Substitutions in a minibinder against LSm3

The target is the U6 snRNA-associated Sm-like protein LSm3: MADVREGHAVGGDIEEPLDLVRLSLDERLYVKMRNDRELTGRLHGFDQHLNMIMSEVEETVTTLELDEETFEEIYRTTQRTIPMIFIRGDGVILISPSPLRQGHK

The starting binder is: SPEEAKRRRKRFLEAIVRMLREQGPLLTEEDRKALRSLVGLLVAAVREAKRRGGDYSEFEPGFKEVFMRLYGMPPEEAEEAARKI

Predicted structure:
Amino acid sequence: MADVREGHAVGGDIEEPLDLVRLSLDERLYVKMRNDRELTGRLHGFDQHLNMIMSEVEETVTTLELDEETFEEIYRTTQRTIPMIFIRGDGVILISPSPLRQGHK
Amino acid sequence: SPEEAKRRRKRFLEAIVRMLREQGPLLTEEDRKALRSLVGLLVAAVREAKRRGGDYSEFEPGFKEVFMRLYGMPPEEAEEAARKI
């Protein structure tokens, strides 16, 4: 089942993304989500739809605000640490293995 | 290796349990359905490892809690389901 799933469960549409995720099991993974939300964290598990559970997650959210005094567009980022998160695969835009983490920490 | 796989699966189970304890009320039904799919994969992996001689008895309390919190099983049913994996 476990390793057999790799050969059988994902014979279709998203084999290359799942290969990247599989290589990141128990390692840090970067996930770009919809709504300008980015997550980096330790991957514990995933399925063929890219539903994932990650821990030690750093979340960065970028929002666009209008300064009501100057009428300039201001990009604002907020960053927080999330101990554990469940990620719905339908919200995933891009995944990348650990090299993009900047994990000098 | 089988030992590394067991450690990863244990962390995965612990992550699921912690998620359900801390964030359960915030999960939508669609979230719960997706999470049940992930649990199914973990269960299948544990079953296969057990067929190959692995000892996963220490996972039973975690699976019981998942079955109670995510599947709505009464404690006695959840305990039996966890043993039957």

All structures and binding effects described here are computed; none is measured.

The first mutant is Met19Gln, in binder helix 1, where methionine lies against target Met84, Ile85 and Phe86. The substitution makes predicted binding no different, so the starting design remains the incumbent. Glutamine keeps only the Phe86 contact, suggesting that the others are dispensable.

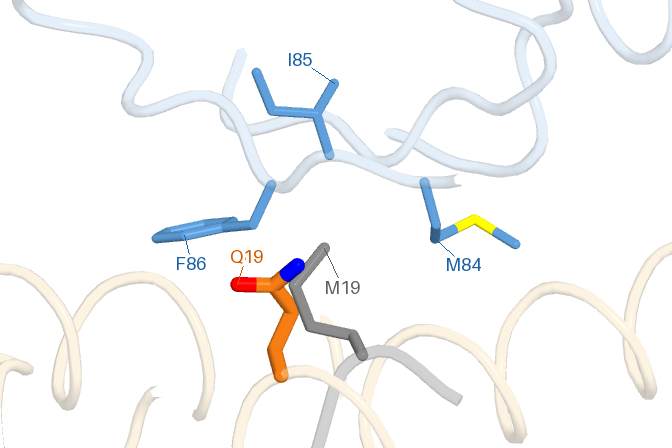
Met19Gln, with the old side chain gray, the new one orange, and target Met84, Ile85 and Phe86 blue. Here and below, any dashes link polar atoms that lie close in one sampled model; the text goes by what most predictions agree on, which may be fewer bonds.

Ala34Phe, Leu41Gln, Ala45Val and Glu48Tyr all fall in helix 2. Ala34 touches target Asn51 and Phe86, Leu41 meets target Asp47, Ala45 grazes the target's N-terminus, and Glu48 has no regular partner. This mutant is expected to bind far more weakly than the incumbent. It cannot be docked reliably; crowding at position 34 is one possible cause.

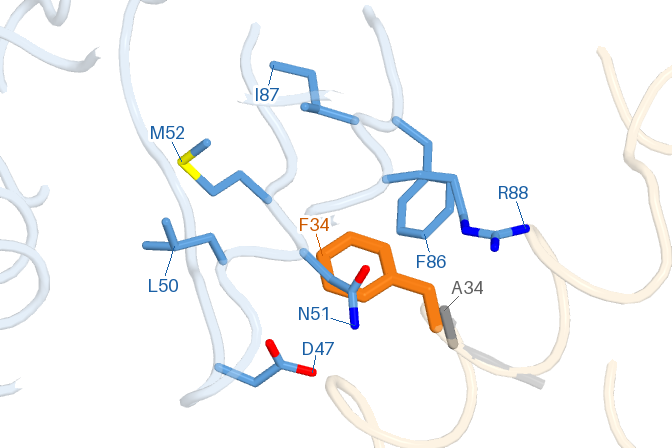
Ala34Phe laid onto the earlier pose, near target Asn51, Phe86 and Arg88.

Phe12Gly removes a ring from target His44, Gly45 and Ile53, while Leu38Ser shortens a side chain nestled among target Phe46, Asp47, Asn51, Met52, Ile53 and Phe86. Relative to the incumbent, the pair is predicted to bind worse. Its placement is uncertain, and lost hydrophobic burial, though plausible, cannot be pinned on either substitution.

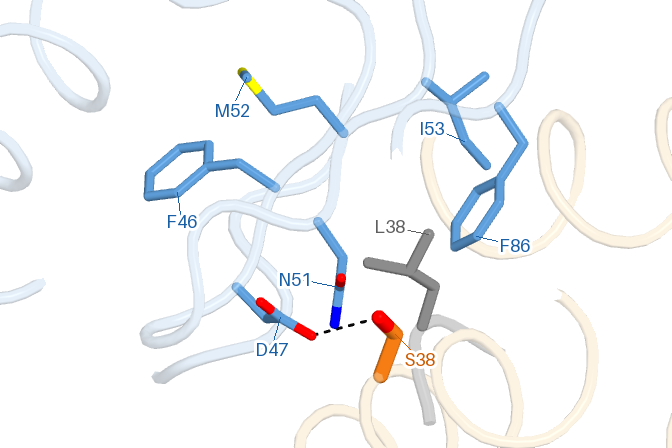
Leu38Ser among target Phe46, Asp47, Ile53 and Phe86.

Next is Ala15Arg, at a helix 1 methyl group facing target His44 and Met84: predicted binding worsens sharply. No dependable complex emerges, perhaps because a long, charged side chain fits poorly against this largely nonpolar patch.

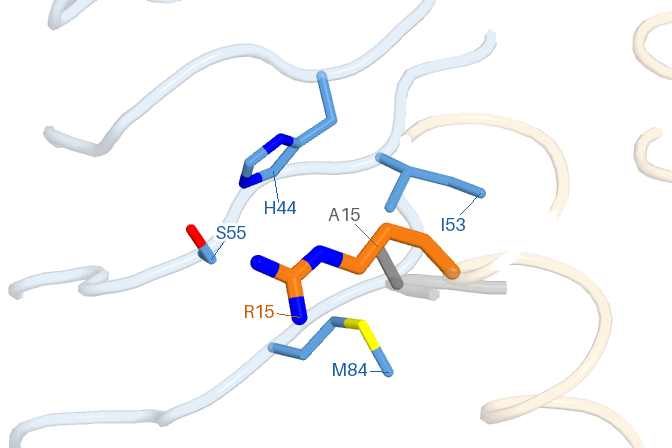
Ala15Arg beside target His44, Ile53 and Met84.

Met19Trp replaces the methionine on target Met84, Ile85 and Phe86. It leaves modelled binding about the same. Tryptophan reaches the same residues, but binder Ile16 and Leu38 lose target Ile53, which may offset any benefit of the larger surface.

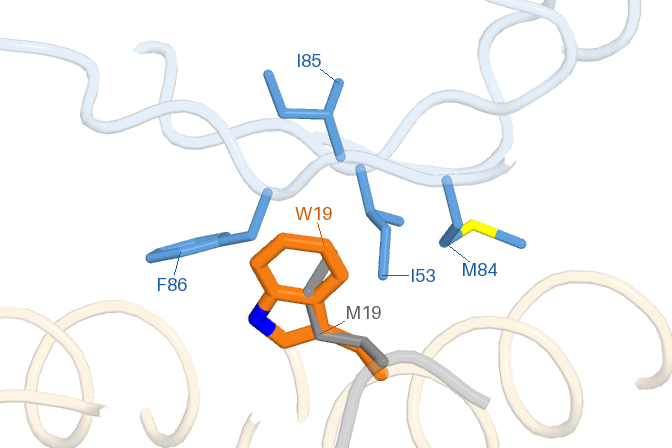
Met19Trp near target Ile53, Met84, Ile85 and Phe86.

Phe12Leu and Met19Leu alter the helix 1 contacts with target His44, Gly45 and Ile53, and with target Met84, Ile85 and Phe86, respectively. The double mutant is expected to bind more strongly, and it becomes the incumbent. Leu19 retains methionine's partners, Leu12 only brushes the target, and some packing elsewhere disappears, so the contacts do not explain the gain.

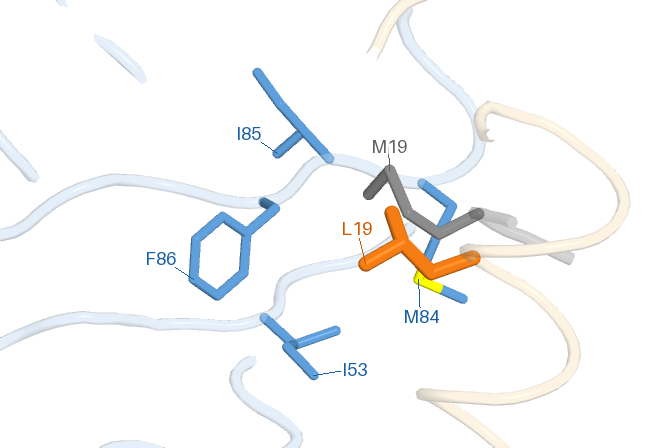
Met19Leu against target Met84, Ile85 and Phe86.

Arg9Phe replaces a helix 1 arginine that hydrogen-bonds to the backbone of target Val4. Compared with the incumbent, it is predicted to bind worse. Phenylalanine finds no lasting partner, and the lost hydrogen bond seems to outweigh a regained contact between binder Leu41 and target Asp47.

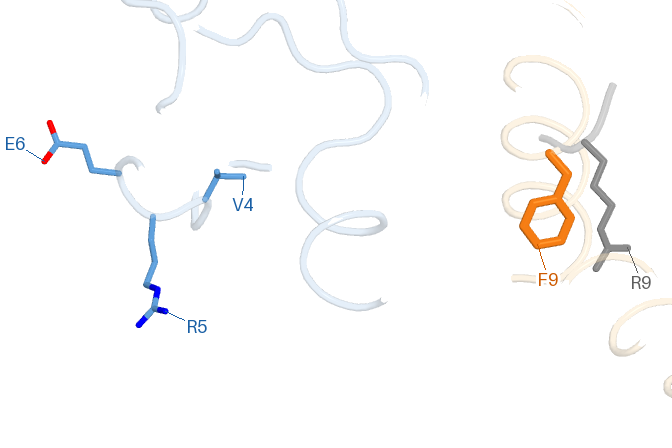
Arg9Phe near target Val4, Arg5 and Glu6.

Leu38Ser now comes alone, at a leucine resting on target Ile53: computed binding improves, giving a new incumbent. Serine hydrogen-bonds to target Asp47, and the binder shifts, bringing its Arg8 and Leu12 onto target Phe46. The hydroxyl's pairing with the aspartate, the new seating, or both may be responsible.

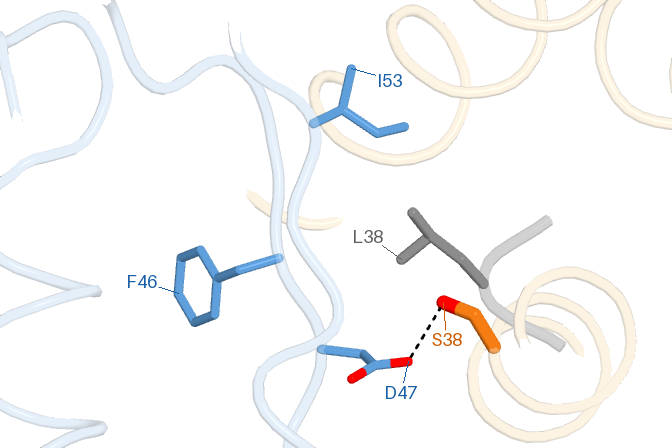
Leu38Ser with target Phe46, Asp47 and Ile53.

Arg18His and Asp31Val change one residue in each contacting helix. Arg18 leans on target Met84, while Asp31 touches target Phe86 and forms a salt bridge with target Arg88. Together they make predicted binding much weaker. The Met84 and Phe86 contacts survive, but the bridge goes, as does binder Ala34's contact with Arg88. Losing the charge pair is a likely cause, though it is not isolated.

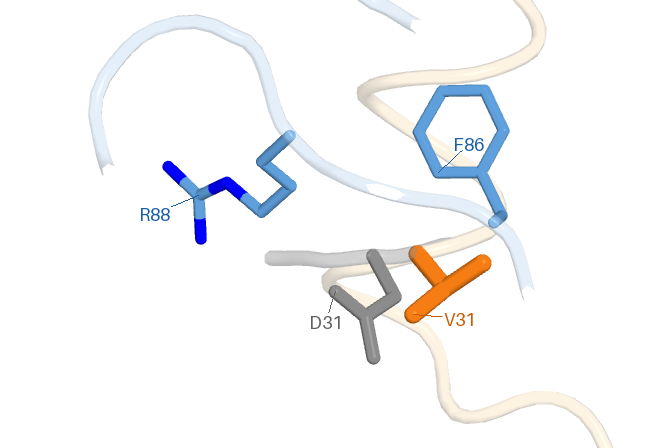
Asp31Val beside target Phe86 and Arg88.

The next mutant combines Ala15Leu, Ser38Leu, Leu41Ala and Lys84Asn. Ala15 faces target His44 and Ile53, Ser38 bonds to target Asp47, Leu41 touches target Gln48, and binder Lys84, in helix 4, has no consistent contact. The combination is expected to bind more strongly, and all four substitutions pass into the incumbent. The binder shifts again: its Leu12 and Leu15 both cover target His44 and Ile53, and Leu38 meets target Phe46, Ile53 and Phe86. Ala41 touches target Asp47, and backbone hydrogen bonds link Leu38 to that aspartate and Ala34 to target Asn51. Fuller hydrophobic packing may explain the gain, but no single substitution can claim it.

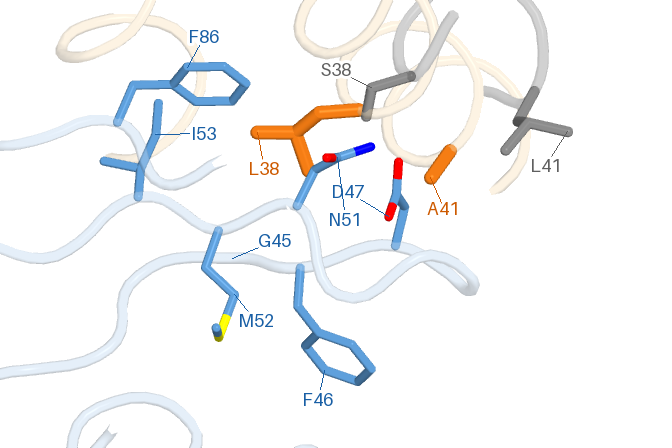
Ser38Leu and Leu41Ala near target Phe46, Asp47, Ile53 and Phe86.

Arg18Met and Glu30Lys replace an arginine skimming target Met84 and a glutamate lying against target Arg88. Relative to the incumbent, the pair is predicted to bind about the same and is not kept. Met18 makes no stable contact, and Lys30 still touches Arg88 despite the charge reversal, suggesting that both positions are peripheral.

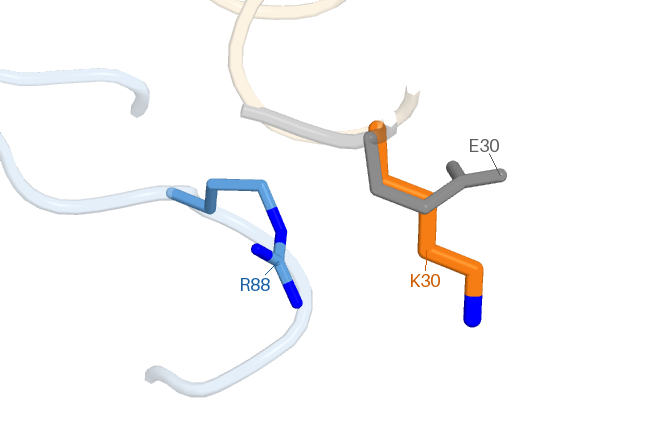
Glu30Lys beside target Arg88.

Then come Ala41Val, next to target Asp47, and Gly62Asp, off the interface in helix 3: modelled binding holds, and the incumbent stays. Valine keeps the Asp47 contact while binder Leu38 loses target Phe86, so the added bulk appears to buy nothing.

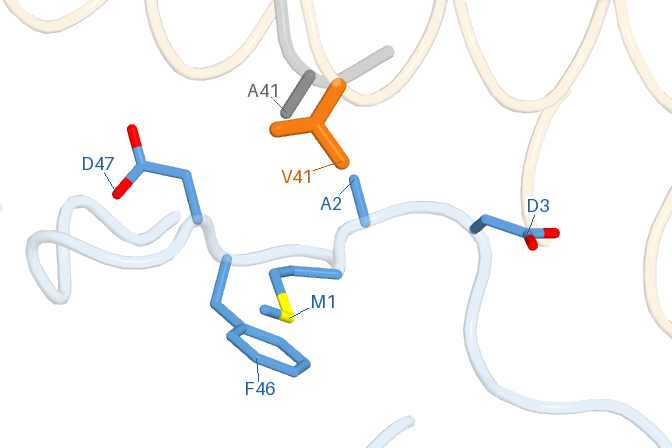
Ala41Val near target Phe46, Asp47 and the target's N-terminus.

Leu19Met, Asp31Trp, Leu35Trp and Leu38Tyr come together. All three leucines touch target Phe86, with Leu19 also on target Met84 and Leu38 on target Phe46, Asp47 and Ile53; Asp31 pairs with target Arg88. The set makes expected binding far weaker. The new side chains make extensive contacts, yet Asp31's bridge is gone and binder Leu12 and Leu15 leave Ile53. The rings may wedge helix 1 away, at a cost that a new bridge from binder Glu30 to Arg88 cannot repay.

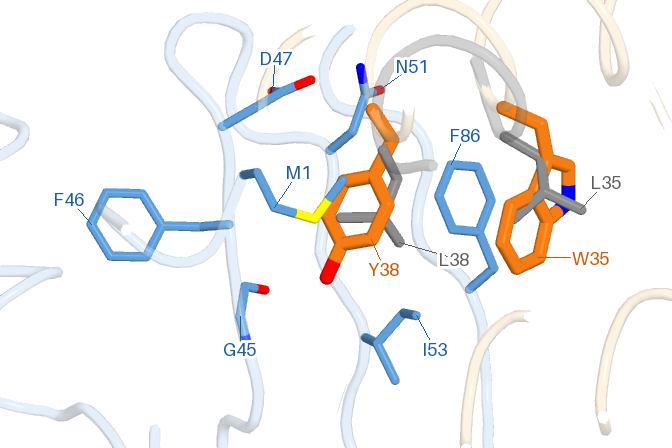
Leu38Tyr and Leu35Trp among target Gly45, Phe46, Ile53 and Phe86.

Leu19Pro changes the leucine on target Met84 and Phe86. This mutant is expected to show much weaker binding than the incumbent. Proline retains only Met84, and binder Ala34 loses its hydrogen bond to target Asn51. Since even glutamine is tolerated here in the starting design, distortion of helix 1 is the likeliest reason.

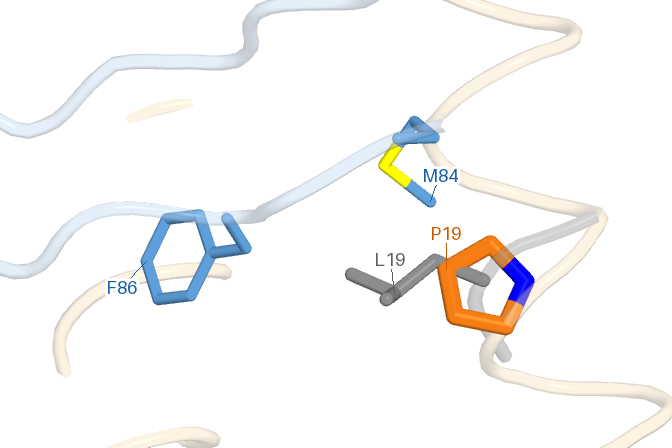
Leu19Pro against target Met84 and Phe86.

Ala34Asn and Leu35His alter helix 2 neighbours on target Phe86; Ala34 also touches target Arg88 and makes a backbone hydrogen bond with target Asn51. Relative to the incumbent, the pair is predicted to bind far worse. The binder moves, and both new residues contact only Phe86. Polar groups may be costly to bury against that ring.

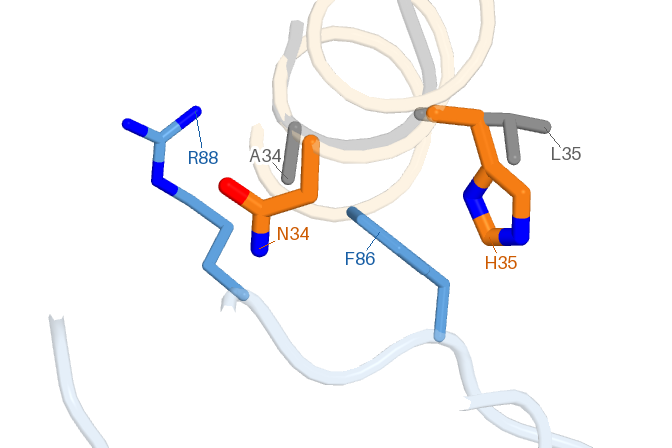
Ala34Asn and Leu35His near target Phe86 and Arg88, with the old binder laid onto the new pose.

With Leu19Phe, again at the contact with target Met84 and Phe86, predicted binding holds, and leucine is retained. The ring keeps both partners while binder Leu38 loses target Ile53, much as with tryptophan, so extra size seems to bring no net benefit.

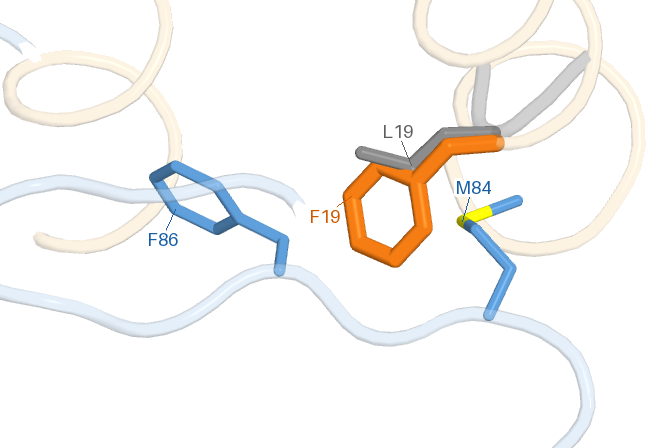
Leu19Phe against target Met84 and Phe86.

Leu12Val, Ile16Asp, Ser37Tyr and Ala41Ile span both contacting helices. Leu12 covers target His44, Gly45 and Ile53, the last shared with binder Ile16; Ser37 hydrogen-bonds to target Asp47, which Ala41 also touches. These substitutions make computed binding far weaker. No trustworthy pose remains. A carboxylate against Ile53 is a natural suspect, but the other changes could contribute.

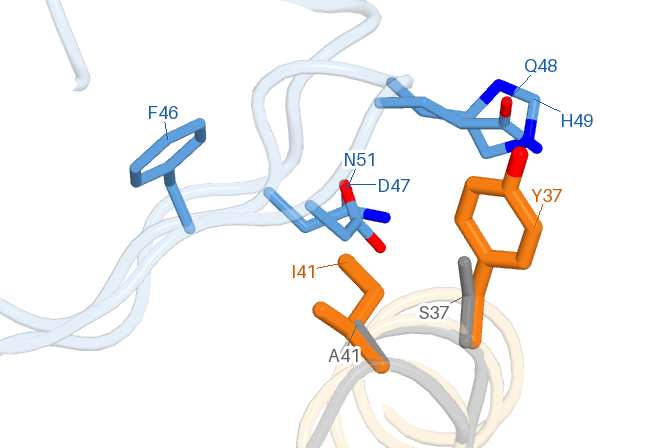
Ser37Tyr and Ala41Ile laid onto the earlier pose, near target Asp47, Gln48 and His49.

Arg11Val replaces a helix 1 arginine that rests on target His44, close to the like charge of target Arg42. The mutant is expected to bind on par with the incumbent, which stands. Valine still touches His44, and the repulsion it removes is probably minor.

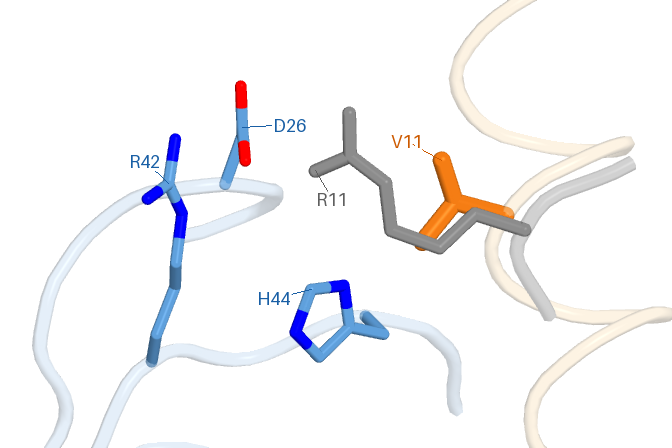
Arg11Val near target Asp26, Arg42 and His44.

The best design overall carries Phe12Leu, Ala15Leu, Met19Leu, Leu41Ala and Lys84Asn. It has a confidently modelled interface and is predicted to bind far better than the start.

Its sequence is: SPEEAKRRRKRLLELIVRLLREQGPLLTEEDRKALRSLVGALVAAVREAKRRGGDYSEFEPGFKEVFMRLYGMPPEEAEEAARNI

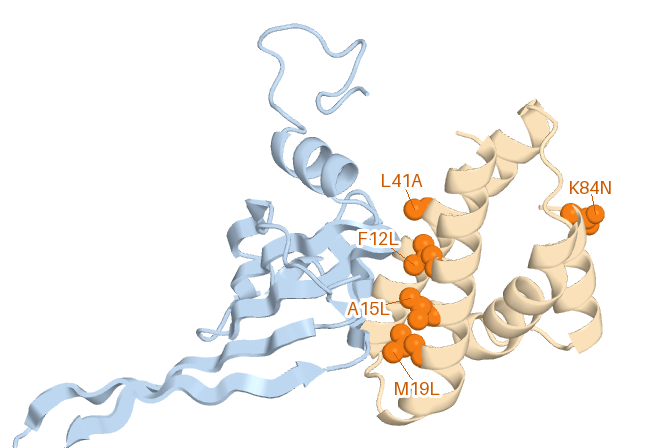
The final complex, with the target pale blue, the binder pale orange, and side chains that differ from the start as orange spheres.

The predictions favor two helices laying medium-sized hydrophobic side chains across the target's strands, around His44, Phe46, Ile53, Met84 and Phe86. Binder Leu12, Leu15, Ile16, Leu19, Leu35 and Leu38 form that core, though most are judged only in combinations. Position 19 is permissive, accepting glutamine and aromatic rings. Position 38 may depend on its neighbours: serine beats leucine in one background, yet the best design has leucine.

At the rim, the predictions favor keeping binder Asp31 opposite target Arg88, a small Ala34 by target Asn51 and Phe86, and a hydrogen-bonding Ser37 at target Asp47. Binder positions 11, 18, 30 and 41 allow some latitude. The models argue directly against phenylalanine at 9, arginine at 15 and proline at 19. On the less certain evidence of combined substitutions, they also discourage a charge at 16, larger polar residues at 34 and 35, and several bulky aromatics crowded along helix 2.